# Designing a minibinder against a Streptomyces RloB family protein

Target, an RloB family protein from Streptomyces: MRAAAKHQERAPRSRQDRFTPYDEVWCVMDVEAPAPHPNLDRALREARQHGINVALSNPCFELWLLLHFQEVRGYNTSEAAQRLLEQHKTCGYRTGRKHLDYSPFRLAHPDAAARARVLREAAEQGHRTNPWTDVDRLVDGLLEQARTARG

Starting minibinder: EEEEEEEDDDDDDDEVEEVVVRIHIVLRRRGGRVVIQIVADKDHAEILAGLLAELTDVVVRIKRKGGKLKLIFTSGENEVEVVIRLARRR

All structures and binding effects described here are computed, and none has been measured.

## Mutant 1: L48K + R89Y

This pair is predicted to diminish binding. The binder's L48, in helix 4, originally rests against target L138, while loop residue R89 has no lasting contact. The mutant cannot be placed reliably on the target. Putting a charge against a hydrophobic surface is the likelier cause, though the substitutions are not tested separately. The starting design remains the baseline.

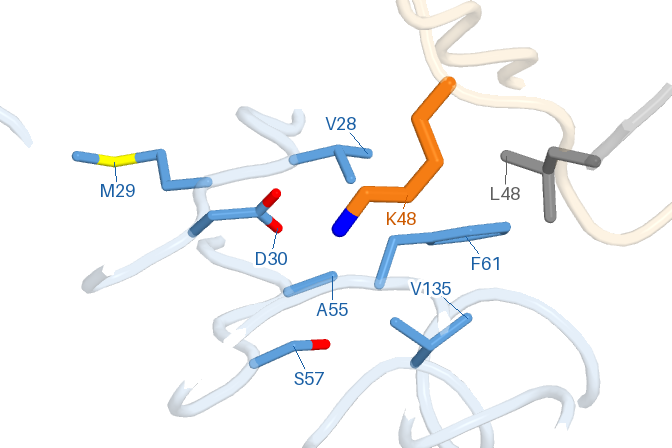
L48K, overlaid on the earlier pose near target V28, F61 and V135, with the old side chain gray, the new one orange and target residues blue. Here and below, any dashes link polar atoms that lie close in one sampled model; only those that persist from model to model count as bonds in the text.

## Mutant 2: I38M + A40N

The result is a far better predicted binder. In the binder's first strand, position 38 trades target L138 for V28. In the following loop, position 40 moves from target V28 to D30, a plausible neighbor for a polar asparagine.

The binder also shifts along the target's strand. Its V35 lets go of target D23, its Q37 gains a backbone hydrogen bond with target V28, and its V34 and I36 settle against target L142 and L138, respectively. This new alignment may matter as much as either side chain. Both substitutions enter the baseline.

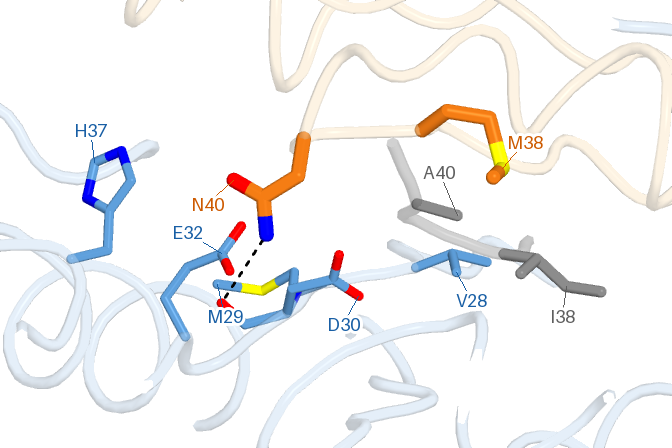
I38M and A40N near target V28, M29 and D30, with the old binder overlaid on the new pose.

## Mutant 3: V21A + E46M

These substitutions are predicted to be very harmful. The binder's position 21, in helix 3, makes no consistent target contact in either form. In helix 4, E46 lies against target K98, whereas methionine only grazes K98 and Y102, and the pose moves. Losing an acid beside a lysine may explain the drop, although alanine could also weaken the binder's own packing. Neither is kept.

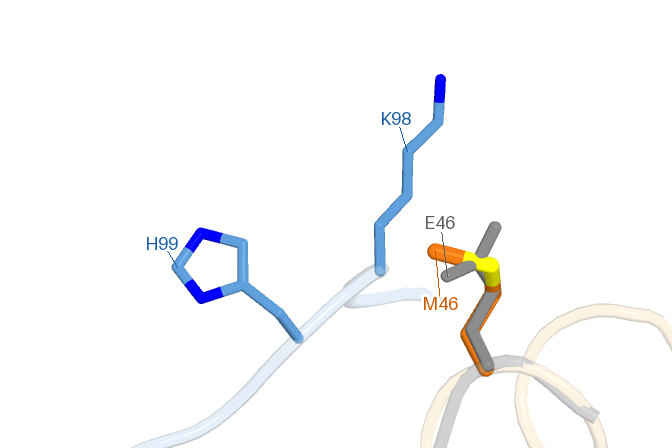
E46M beside target K98 and H99.

## Mutant 4: V35I + E54R

Predicted binding falls sharply. In the binder's first strand, I35 adds contact with target V25 and keeps valine's backbone hydrogen bond to W26, but loses the one to E24. In helix 4, E54 forms a salt bridge with target R106, and arginine replaces it with a pairing of like charges. Either loss could be responsible, and new contacts with target L143 and A146 do not compensate. The baseline stands.

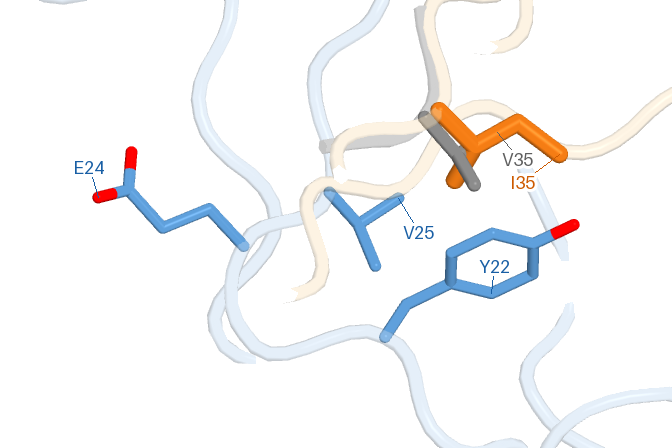
V35I beside target Y22, E24 and V25.

## Mutant 5: L27K + E79V

This combination is computed to be favorable. The binder's L27, in helix 3, has no regular partner in the baseline, and lysine merely brushes target F19 and T20. Position 79, in strand 4, stays out of the interface. The pose shifts and binder N78 loses contact with target A149, but none of this explains the gain. The mutant becomes the baseline.

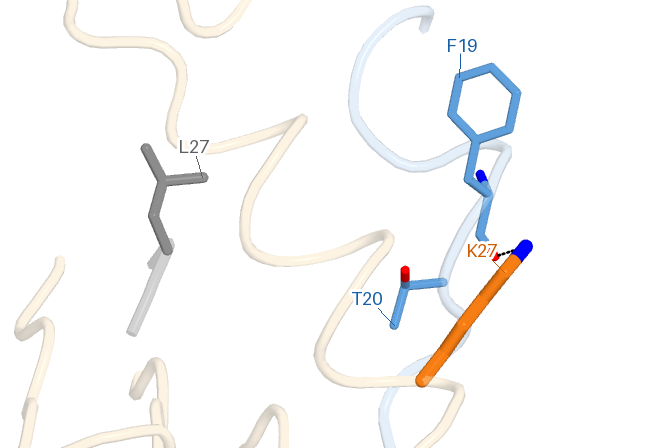
L27K near target F19 and T20, with the old binder overlaid on the new pose.

## Mutant 6: D11S + L48V

The pair is predicted to be strongly deleterious. The binder's D11, in helix 1, has no stable target contact, and L48 only lightly touches target F61, L138 and V139. Yet the mutant has no dependable pose and is dropped. Since lysine and valine at 48 both accompany this result, leucine's size and hydrophobicity may help seat helix 4.

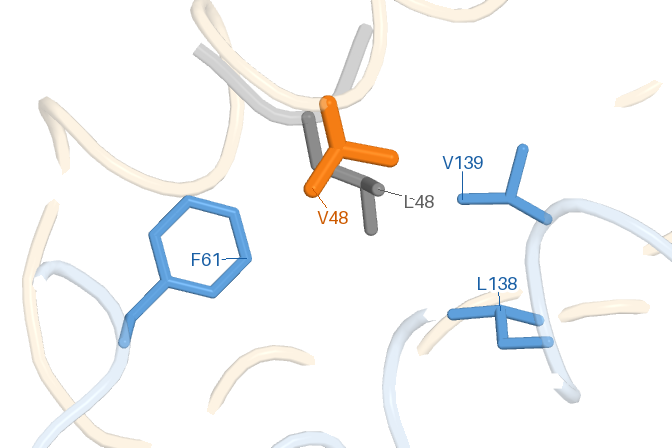
L48V near target F61, L138 and V139.

## Mutant 7: G32S + E54I

This mutant is a much poorer predicted binder. At the start of the binder's first strand, glycine skims target D23, and serine adds only a faint contact with Q145. Isoleucine at binder position 54 still leans on target Y102 and R106, but loses S103 and cannot form the salt bridge. Hydrophobic contact appears to be a poor replacement for the charge pair. The baseline is unchanged.

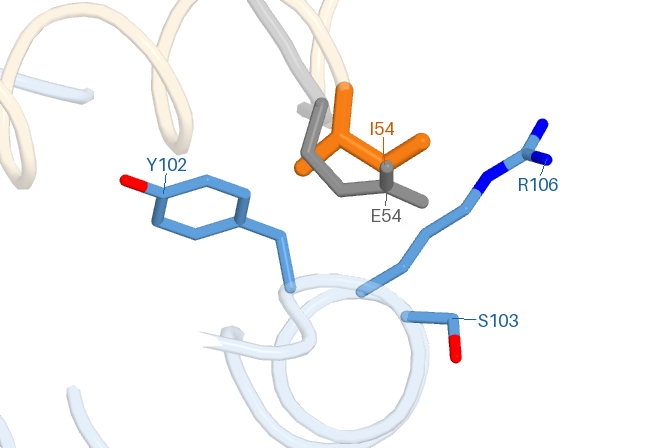
E54I beside target Y102, S103 and R106.

## Mutant 8: E3A + D9F

Together these are predicted to be neutral. Both sit in the binder's first helix and hold no contact with the target, before or after. As the pose shifts, binder E18 gains a salt bridge with target R42, while binder V35 and E54 lose packing against target V25 and R106. These changes may cancel, and the pair is not adopted.

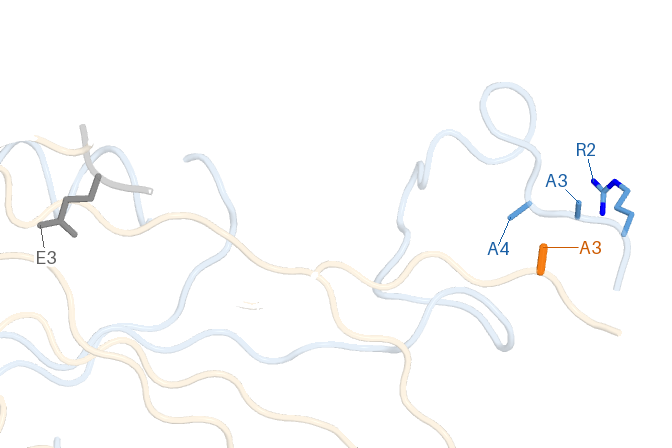
E3A near target R2, A3 and A4, with the old binder overlaid on the new pose.

## Mutant 9: D10Y + V39L

Predicted binding is essentially unchanged. The binder's position 10, in helix 1, remains unengaged. In the loop after strand 1, L39 preserves valine's backbone hydrogen bond with target V28 and its contact with M29, and also reaches C27. The extra bulk seems tolerated but brings no evident benefit, so the baseline stays.

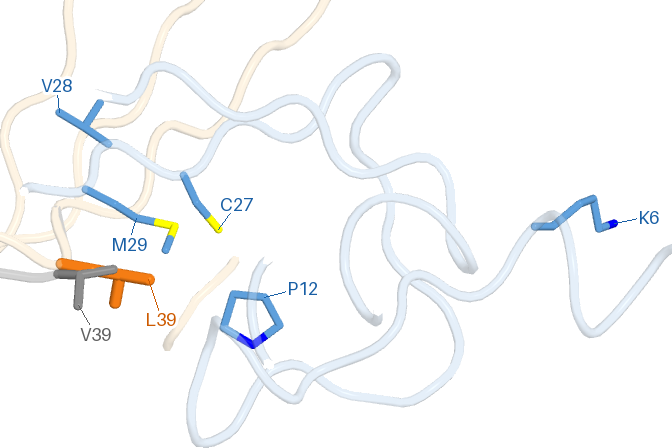
V39L beside target C27, V28 and M29.

## Mutant 10: R64E + N78R

This pair is computed to be unfavorable. The binder's position 64, in strand 2, does not engage the target with either charge. In strand 4, N78 hydrogen-bonds to the backbone of target Q145, A146 and R147, at the end of a helix. Arginine gives up those bonds and only grazes Q145. A short amide probably caps this helix better than a long, flexible side chain. Both substitutions are discarded.

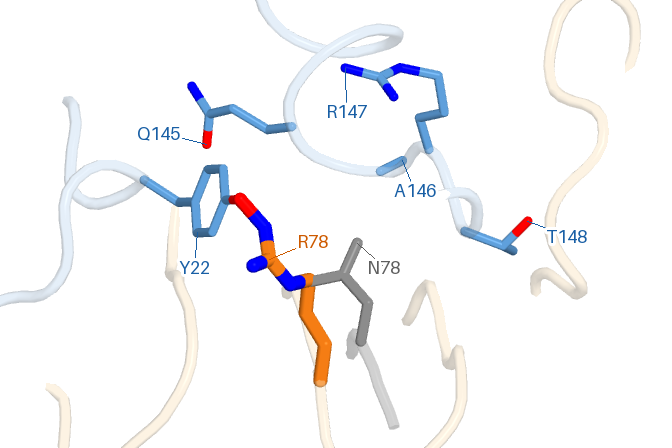
N78R near target Q145, A146, R147 and T148.

## Mutant 11: H44R + E54A

The substitutions are predicted to diminish binding. In the binder's helix 4, H44 sits against target F61 and E62 and hydrogen-bonds to the latter. Arginine keeps the F61 contact and forms salt bridges with target D30 and E62, which looks like a good match. However, alanine at binder position 54 loses the salt bridge to target R106 and the contact with S103. That cost may mask a benefit from arginine, but neither is carried forward.

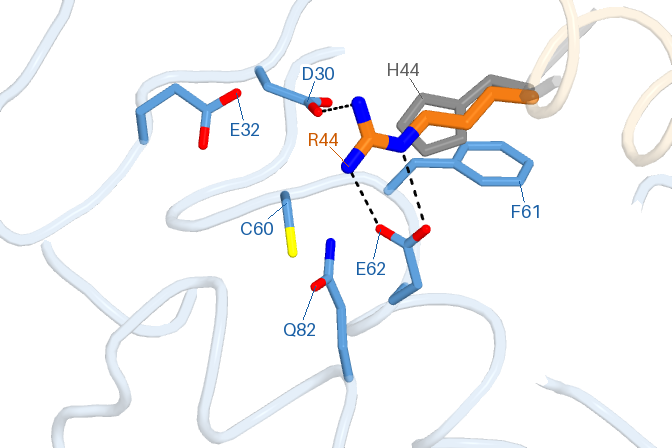
H44R beside target D30, F61 and E62.

## Mutant 12: E54L + R85S

A large loss of binding is predicted. Leucine removes the binder's charge opposite target R106, and serine replaces a strand 4 arginine that only brushes target Y22. No reliable pose emerges, and the baseline holds. Replacing E54 with a basic, small or bulky hydrophobic residue has now coincided with a decline each time. This points to the salt bridge, although a second substitution is always present.

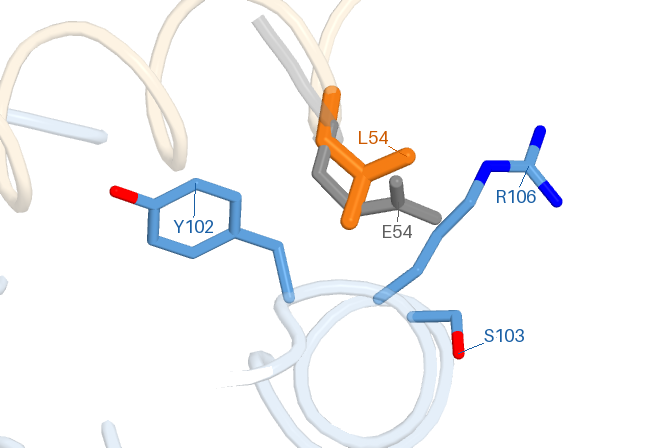
E54L near target Y102, S103 and R106.

## Mutant 13: E4H + L55E

This mutant is computed to be highly unfavorable. The binder's position 4, in helix 1, has no steady partner either way. In helix 4, L55 nestles among target R106, H109 and L143, and glutamate retains only L143. The pose shifts, and binder E54 loses its salt bridge too. Despite the nearby arginine, this spot apparently needs a hydrophobic side chain. The pair is set aside.

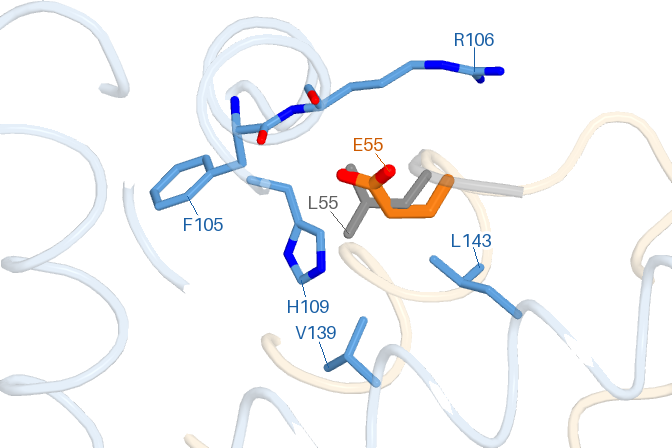
L55E among target F105, R106, H109, V139 and L143.

## Mutant 14: E4I + E6Q

These substitutions are predicted to be harmless, with no real gain. Both remove acids from the binder's first helix, and neither the old nor the new side chains hold on to the target, though the pose moves. Tolerance at position 4 also suggests that L55E caused the previous drop. The baseline is retained.

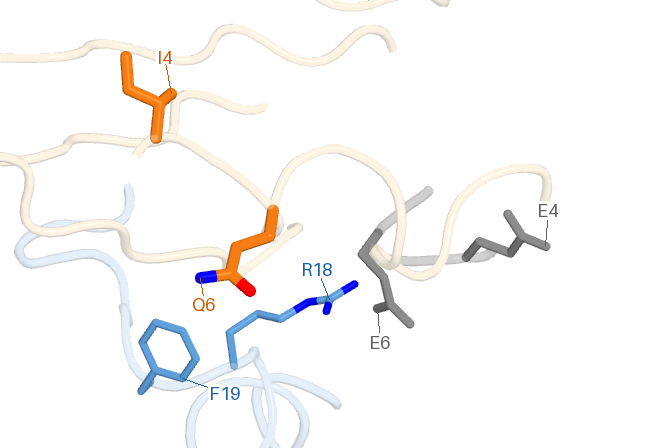
E4I and E6Q, with target R18 and F19 shown and the old binder overlaid on the new pose.

## Mutant 15: E6K + D57Q

The outcome is a far poorer predicted binder. The binder's position 6 again makes no lasting contact. In the loop after helix 4, D57 forms a salt bridge with target R147, whereas neutral glutamine lies against R106 instead. In the shifted pose, binder N78 loses its hydrogen bonds to the backbone of target Q145 and A146, despite new contacts with target A149 and R150. The aspartate may help anchor this edge of the interface. Neither substitution is kept.

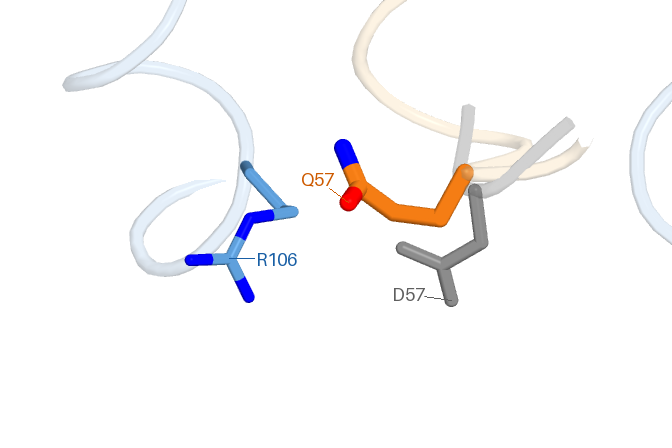
D57Q near target R106, with the old binder overlaid on the new pose.

## Mutant 16: G32R + V39P

This pair is predicted to boost binding. Where the binder's G32 only skims target D23, arginine packs against it, forms a salt bridge with E24 and hydrogen-bonds to Q145. A long, positive side chain suits this acidic patch.

Proline at binder position 39 has no backbone NH to donate, and it exchanges the hydrogen bond with target V28 and the contact with M29 for packing against V28. Binder N40 also leaves target D30. The arginine is the more obvious source of the gain, though proline may help by stiffening the loop. Both join the baseline.

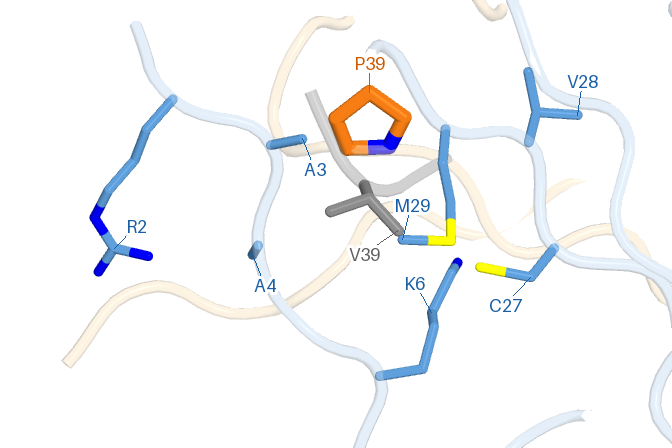
V39P beside target C27, V28 and M29.

## What the target wants from a binder

The best design carries L27K + G32R + I38M + V39P + A40N + E79V and is a far better predicted binder than the start, with a confidently modelled interface.

Final sequence: EEEEEEEDDDDDDDEVEEVVVRIHIVKRRRGRRVVIQMPNDKDHAEILAGLLAELTDVVVRIKRKGGKLKLIFTSGENVVEVVIRLARRR

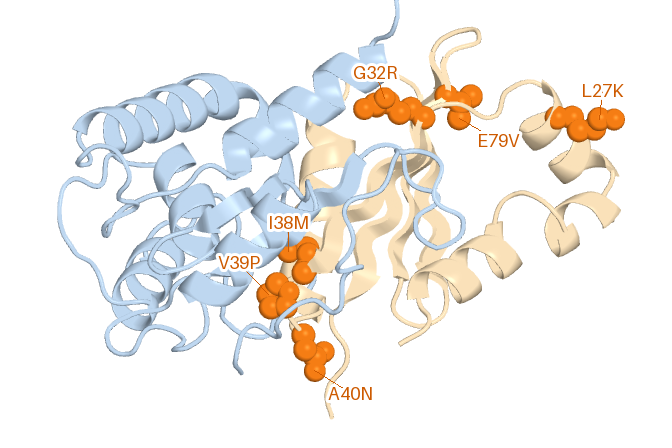
The final complex, with the target pale blue, the binder pale orange and side chains that differ from the start as orange spheres.

The predictions favor a binder strand, here R33 to Q37, that pairs through its backbone with target D23 to V28. Hydrophobic side chains at binder positions 34, 36 and 38 cover target L142, L138 and V28. At the strand's start, binder R30 and R32 meet the target's acidic D23 and E24.

Helix 4 supplies a second hydrophobic surface. Binder I47 meets target F61, L65 and L100, L51 meets W64, Y102 and F105, L52 meets V139 and L142, and L55 meets R106, H109 and L143. Leucine also appears preferable at binder position 48.

Around this core, the predictions favor glutamate at binder position 54 for target R106 and asparagine at 78 for the end of the target's last helix. Keeping the binder's acids at 46 and 57 also looks prudent. They disfavor charges at 48 or 55, a smaller residue at 48 and any tested replacement for E54, while the neutral mutants suggest that helix 1 offers little to gain. Because every substitution comes in a pair, these preferences for individual positions remain inferences.